Designing a minibinder against a molybdopterin synthase sulfur carrier subunit

An isoleucine on the C-terminal tail, just short of the closing pair of glycines, is the landmark of this site on the molybdopterin synthase sulfur carrier subunit from a Gammaproteobacteria bacterium. The rest of the site is made of neighboring strands and loops, and the binder is a helical protein of 85 residues. All structures here are computed, so every effect on binding is a prediction and not a measurement.

Target sequence: MATLFFNSELEKITERRKIYIKSKTYKDFIEEVLSIFPDLQGSGLMEMALAIDGEIIHEPFLVAIPDNSELHFVFKISGG

Starting binder: SREEIRRELREKFLKAERGKGGRLSREVTRELLEIFEEASEDEVLSILRELLENDPEIRAHPSLAQKIFNAAQIFYARREAEEEQ

Backbone model:
């Protein structure tokens, strides 16, 4: 299983700092998170980038989630 | 202080920029983590956004700015989870 850490904005909704993820692909992972925390649908979660073990995933649709990996949602710095 | 944090973040940014390919070396990453440890998430993220908006040398390298911004978010999320214990 992988570990998903919540940033401070997401933690306000989930009231959890981390959860364990069973899903093996990005698509299933997003569905798993939203099934546990339905209130995240309005949070901008889908606009955040996903980091796996600190590496930003540019094409997440094709990506498998490794066992024992650490997952983070990160905001864009913004700008332009 | 905020101004000291800003200066340190800018200094580490410029050091990373002068490295090969503009990547975050292990050395610069370690130095950034020391800054993150002493600052708060809100301070670091707001300072990085302000630097990207207002500093010409940082505006020239937005993907490096994004990399440092990502590193800060990962550091604070991990630390918050560890403090739960």
């Amino acid at each position: 299983m992988a570990t998903l850490f919540f940033n401070s904005e997401l933690e306000k909704i989930t009231e959890r700092r981390k959860i364990y993820i069973k899903s093996k692909t990005y698509k299933d992972f997003i569905e798993e998170v939203l099934s546990i925390f339905p209130d995240l649908q309005g949070s901008g979660l889908m606009e955040m980038a996903l980091a796996i073990d600190g590496e930003i995933i540019h094409e997440p649709f094709l990506v498998a989630i490794p066992d024992n990996s650490e997952l983070h949602f990160v905001f864009k710095i913004s700008g332009g | 202080s905020r101004e000291e944090i800003r200066r340190e973040l800018r200094e580490k940014f410029l050091k990373a920029e002068r490295g090969k390919g503009g990547r975050l070396s292990r050395e610069v990453t370690r130095e950034l983590l020391e800054i993150f440890e002493e600052a708060s998430e809100d301070e670091v993220l707001s300072i990085l956004r302000e630097l990207l908006e207002n500093d010409p040398e940082i505006r020239a390298h937005p993907s490096l700015a994004q990399k440092i911004f990502n590193a800060a978010q990962i550091f604070y999320a991990r630390r918050e989870a560890e403090e739960e214990q």

In the starting model, binder helix 5 runs across the site. Its Q66 and Q73 hydrogen bond to the backbone of the target's tail, F69 rests against that tail, and R78 and E80 form salt bridges with target E70 and R17. From helix 3, binder R49 and L52 reach target I77. Each step applies one or more substitutions to the incumbent, the best design so far, and is judged against it. Substitutions are always in the binder, and target residues are marked as such.

The first step, I74Y, is expected to reduce affinity sharply. The isoleucine lies on helix 5 against target H72, whereas the tyrosine variant yields no reliable model of the complex. A large ring may not fit here, though there are no new contacts to confirm that. The starting design remains the incumbent.

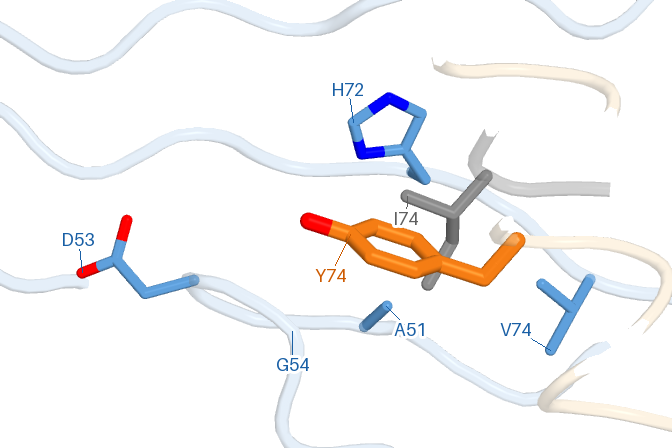
I74Y near target G54, H72 and V74, with the old side chain in gray, the new one in orange and target residues in blue. Each close-up shows one of several predicted models, with close polar atoms joined by dashes; the text goes by what most predictions agree on, which may be fewer bonds.

With R49M+A65L+Q66Y+E80Y, the modelled interface deteriorates badly, and the binder cannot be placed with confidence. The set removes the side chains of R49 and Q66, which hydrogen bond to the target's tail, along with the salt bridge from E80 to target R17. It also enlarges A65, which only grazes target I77. The polar losses are a plausible cause, but no one substitution can be blamed.

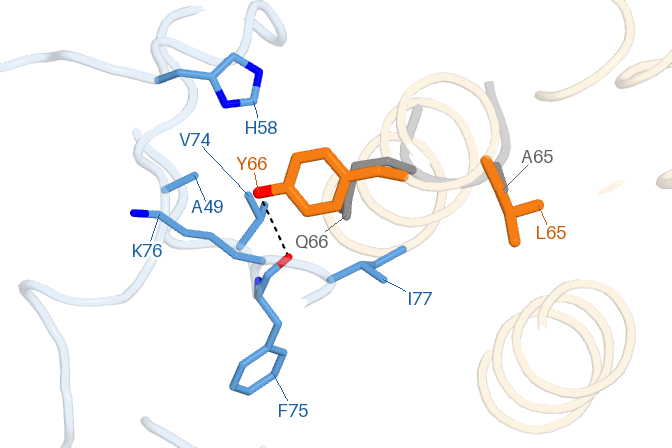
Q66Y and A65L beside target V74, F75, K76 and I77.

N70Y leaves predicted affinity about level. The asparagine, on helix 5, touches target I56 and V74. Tyrosine keeps both and extends to target A49 and K76, while binder I74 picks up target G54. There is evidently room for a ring over this largely hydrophobic patch, but the wider contact brings no clear benefit, and the substitution is not kept.

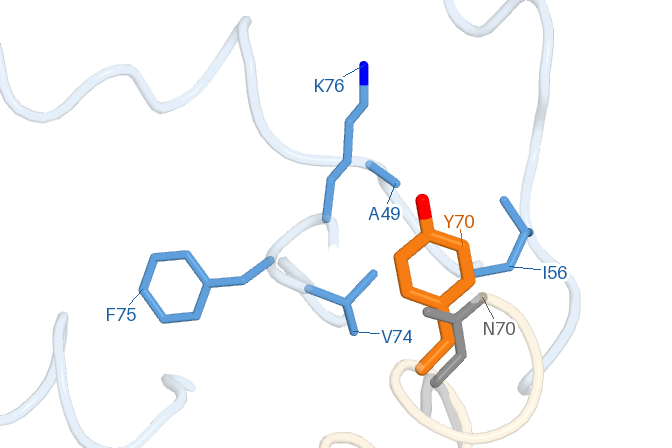
N70Y among target A49, I56, V74 and K76.

A large drop in affinity is expected from Q73M+E80D, which gives no trustworthy complex. Q73 lies against target V74 and F75 and hydrogen bonds to the backbone of the latter, a bond that methionine cannot reproduce. Aspartate preserves the charge of E80 but has less reach toward target R17. Either change could be responsible.

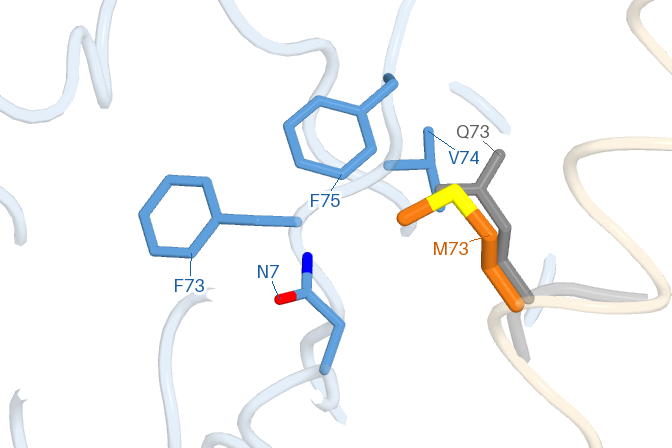
Q73M next to target F73, V74 and F75.

R78E+A81Q+E83W+E84Q, at the far end of helix 5, is expected to reduce affinity, and the binder's position is again uncertain. R78E puts an acid where arginine paired with target E70, so repulsion is a reasonable suspect. However, the set also enlarges A81 against target F5, neutralizes E84 beside target R17, and puts tryptophan at a position with no lasting contact. The starting design is still the incumbent.

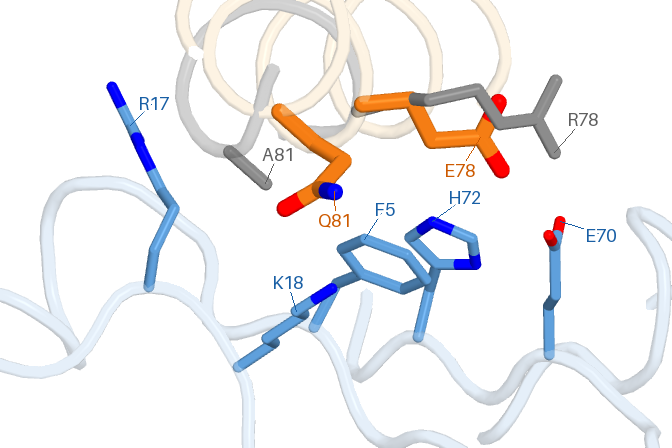
R78E and A81Q facing target F5, R17 and E70.

The modelled interface improves with A77N+E80R. A77, on helix 5, only brushes the target, while asparagine reaches target N7 and H72 and hydrogen bonds to the histidine. R80 gives up the glutamate's salt bridge to target R17 for one to target E11. It also lies along target N7, S8 and R17, with hydrogen bonds to the backbone of target F6 and through its own backbone to target R17.

These polar contacts seem to outweigh the loss of binder E41's hydrogen bond to target S8 and of R49's hold on target I77. The credit cannot be divided between the substitutions, and both enter the new incumbent.

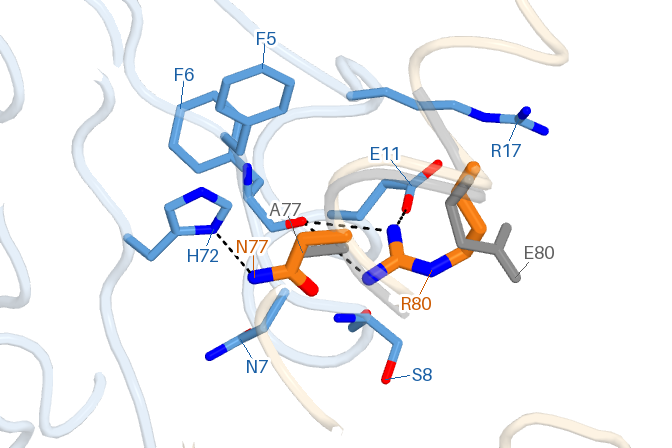
E80R and A77N with target F6, N7, S8, E11, R17 and H72.

R78Y is expected to reduce affinity greatly. Tyrosine touches target F5, E70 and H72 and even hydrogen bonds to the glutamate, but the arginine's salt bridge is gone. Since this substitution comes alone, it suggests that the charge pair with target E70 is worth more than the extra surface a neutral ring covers. Arginine stays.

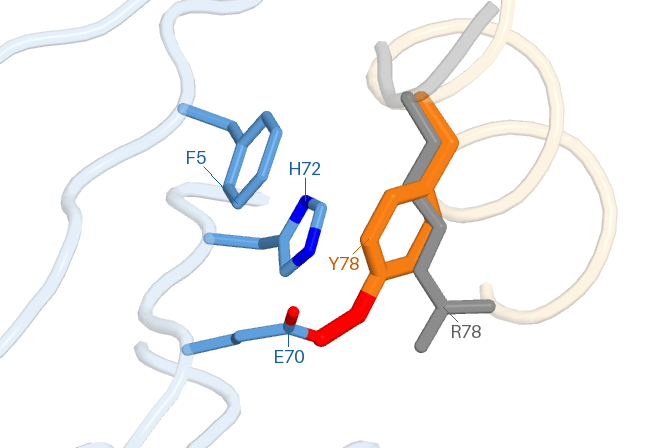
R78Y against target F5, E70 and H72.

I74L+N77A+R78K+R80E causes a steep fall in predicted affinity, with no dependable binding geometry. It undoes both substitutions just adopted, reshapes the side chain against target H72, and offers target E70 a lysine in place of arginine. I74L and R78K look conservative, but their effects cannot be separated from those of the reversions.

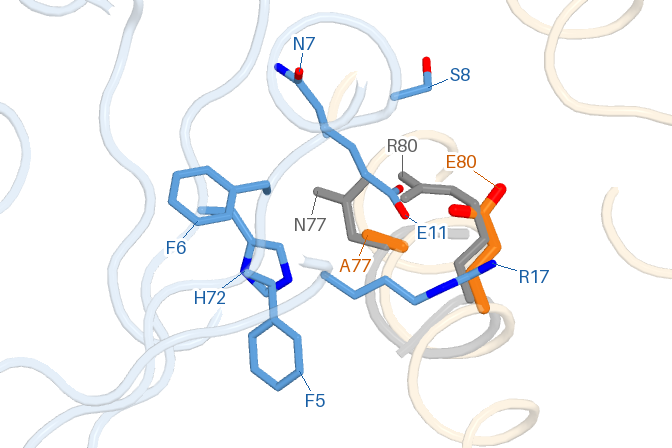
R80E and N77A near target N7, E11, R17 and H72.

Under Q66D the modelled interface deteriorates. In the incumbent, this helix 5 glutamine touches target I56, K76 and I77 and hydrogen bonds to the backbone of target F75 and I77. Aspartate retains only contact with target I77. It is shorter and has no side-chain hydrogen bond donor, which probably leaves it unable to engage the tail's backbone in the same way.

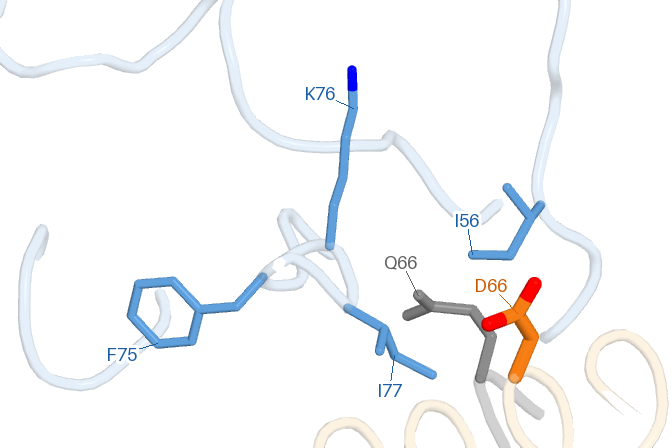
Q66D beside target I56, F75, K76 and I77.

A65Y is also expected to reduce affinity. Tyrosine turns the alanine's glancing touch on target I77 into real contact, but binder L52 loses its own contact with that residue. The ring on helix 5 appears to displace a partner from helix 3, so that one contact is merely traded for another. The incumbent is unchanged.

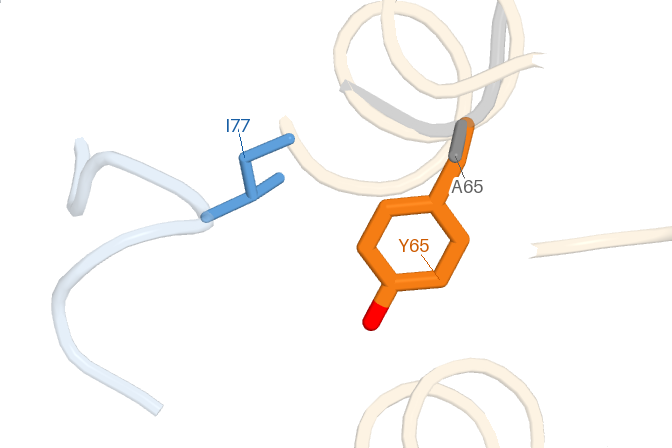
A65Y next to target I77.

L52Y is expected to enhance affinity. Like the leucine, the tyrosine meets target I77 from helix 3. Binder R49 now regains contact with that isoleucine, and binder F69 adds contact with target K76. A broader side chain on this side may seat the tail better against its other neighbors. Y52 is carried forward.

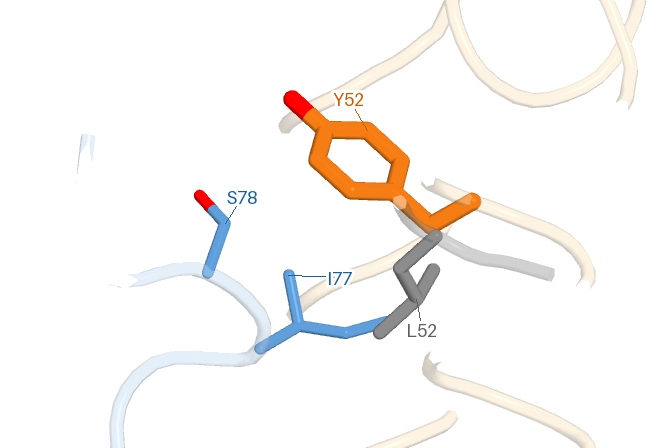
L52Y with target I77 and S78.

Predicted affinity falls with I35V+Y52F+N77A+E84S. Position 35, on helix 2, has no persistent target contact before or after, and F52 still meets target I77. Alanine at position 77 loses the hydrogen bond to target H72 and only skims the surface. S84 stays against target R17 but lacks the salt bridge that E84 makes in this incumbent. The lost polar bonds are likely contributors, though the missing tyrosine hydroxyl could matter too.

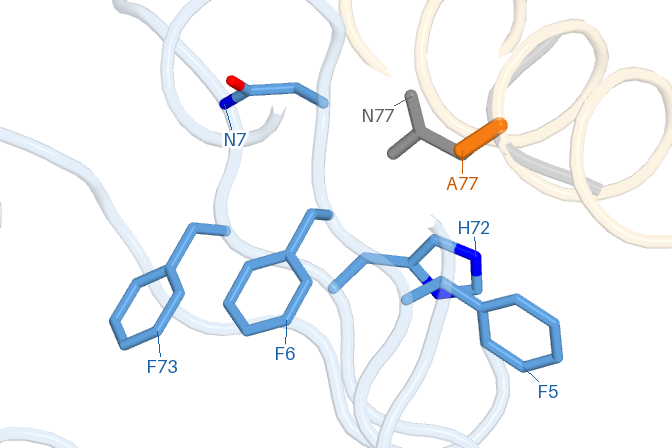
N77A near target F5, F6, N7 and H72.

For F69M+N77Q, the modelled interface deteriorates. The phenylalanine spans target F75, K76 and I77, while methionine reaches only the isoleucine, and binder R49 loses its contact there. Glutamine at position 77 keeps target N7 and H72 and adds target F6, but its hydrogen bond moves from the histidine to the backbone of target F73. Thinner cover of the tail, the redirected bond, or both may account for the result.

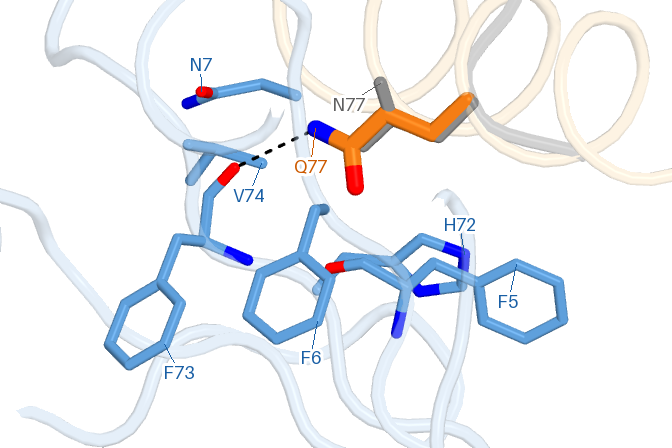
N77Q among target F6, N7, H72 and F73.

F69M+N70F+N77A+R80E is expected to reduce affinity by a wide margin. M69 again touches only target I77, A77 cannot hydrogen bond to target H72, and E80 exchanges the arginine's polar network for a salt bridge to target R17. Binder R49 loses target I77, and Q66 loses its bond to the backbone of target F75. F70 spreads over target A49, I56, V74 and K76, much as tyrosine did, and binder I74 gains target G54, but these additions do not rescue the set.

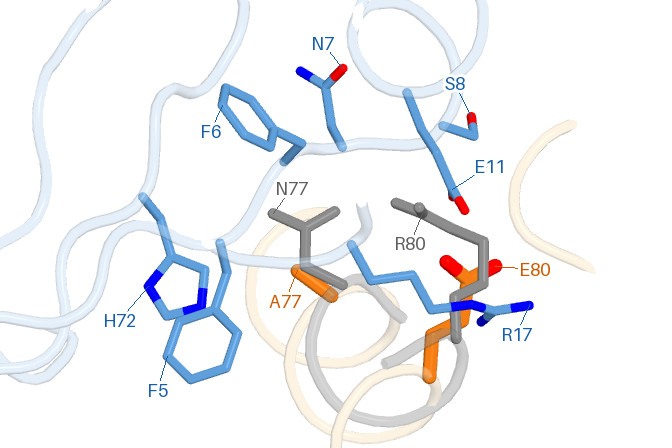
R80E and N77A alongside target N7, S8, E11, R17 and H72.

With N70A, the modelled interface improves. The incumbent's asparagine touches only target I56. Alanine touches both target I56 and V74, and binder Q66 also comes to rest on the isoleucine. One reading is that a polar amide suits this hydrophobic patch poorly: the earlier tyrosine was accommodated without gain, while a methyl group may let the helix settle more snugly. A70 joins the incumbent.

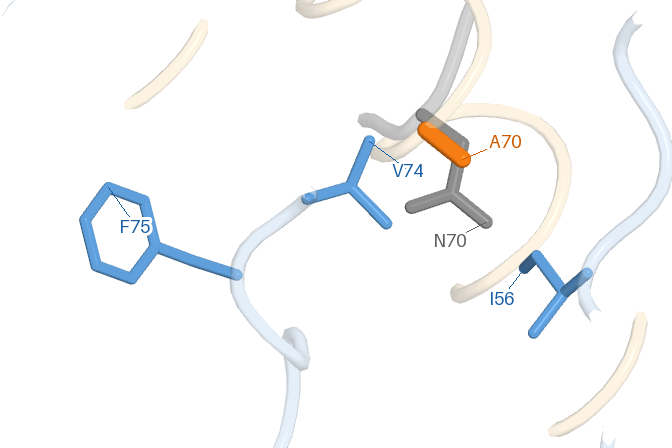
N70A over target I56 and V74.

K67R makes no appreciable difference to expected affinity. The lysine, on helix 5, has only a faint contact with target I56, and arginine forms a salt bridge with target E55. The contacts do not explain why this earns nothing, although exposed charge pairs often contribute little. The incumbent keeps its lysine.

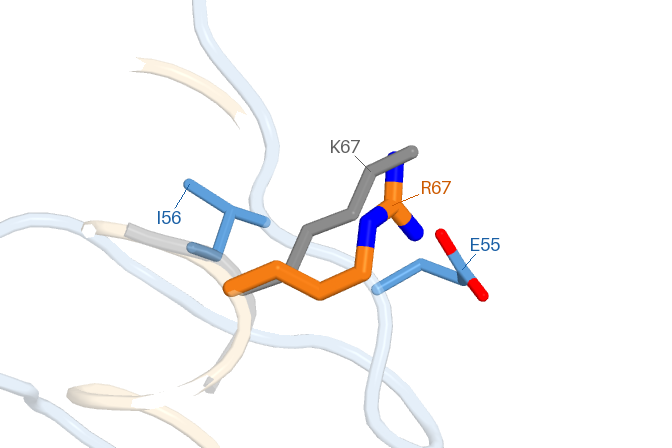
K67R beside target E55 and I56.

E53R+K67R+R80A+E84S is expected to enhance affinity, and all four substitutions are adopted. Position 53, on helix 3, has no steady target contact as either residue, and R67 again pairs with target E55. A80 retains only contact with target R17, giving up the arginine's hydrogen bonds and its salt bridge to target E11. S84 grazes target R17, where E84 has no lasting contact in this incumbent.

The contacts do not readily explain the gain, and K67R alone was neutral. The result does suggest that the network around R80 is dispensable in this setting.

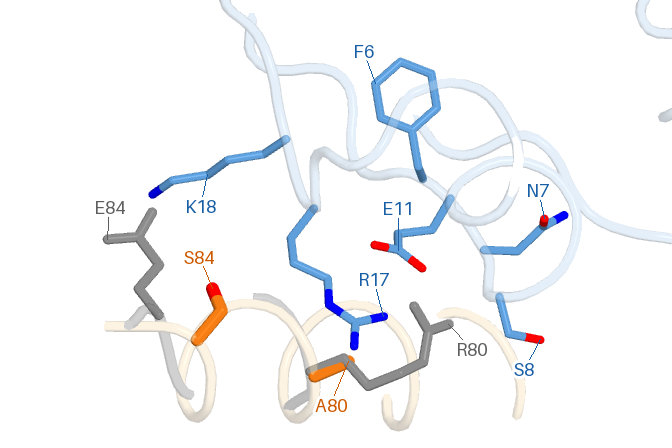
R80A and E84S near target N7, S8, E11 and R17.

This last incumbent is the best design overall, with a confidently modelled interface and a predicted affinity far above that of the start. It carries L52Y+E53R+K67R+N70A+A77N+E80A+E84S. In its model, binder R23 also pairs with target E55, R49 hydrogen bonds to the backbone of target K76, and Y52 reaches target S78 as well as I77.

Final binder: SREEIRRELREKFLKAERGKGGRLSREVTRELLEIFEEASEDEVLSILRELYRNDPEIRAHPSLAQRIFAAAQIFYNRRAAEESQ

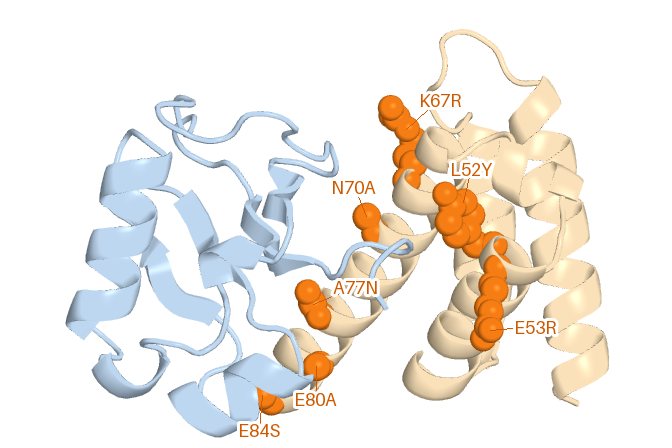
The final complex, with the target in pale blue, the binder in pale orange and the side chains that differ from the start as orange spheres.

The predictions favor a binder that holds the target's F75 to I77 stretch by both its side chains and its backbone. That means tyrosine at binder position 52, phenylalanine at 69, and glutamines at 66 and 73 for backbone hydrogen bonds. The support for Y52 and Q66 comes from single substitutions, while F69 and Q73 were changed only alongside others. Over the target's strands, the models prefer alanine at binder position 70 beside target I56, isoleucine at 74 and asparagine at 77 against target H72, and arginine at 78 opposite target E70. The case for N77 likewise rests on combined substitutions.

The edges look more permissive: binder position 80 appears in improved designs as both arginine and alanine, and R67's salt bridge to target E55 brings no predicted gain alone. The predictions argue against tyrosine at binder positions 65 and 74, aspartate at 66, and giving up the salt bridge at 78, even for a side chain that touches more of the target.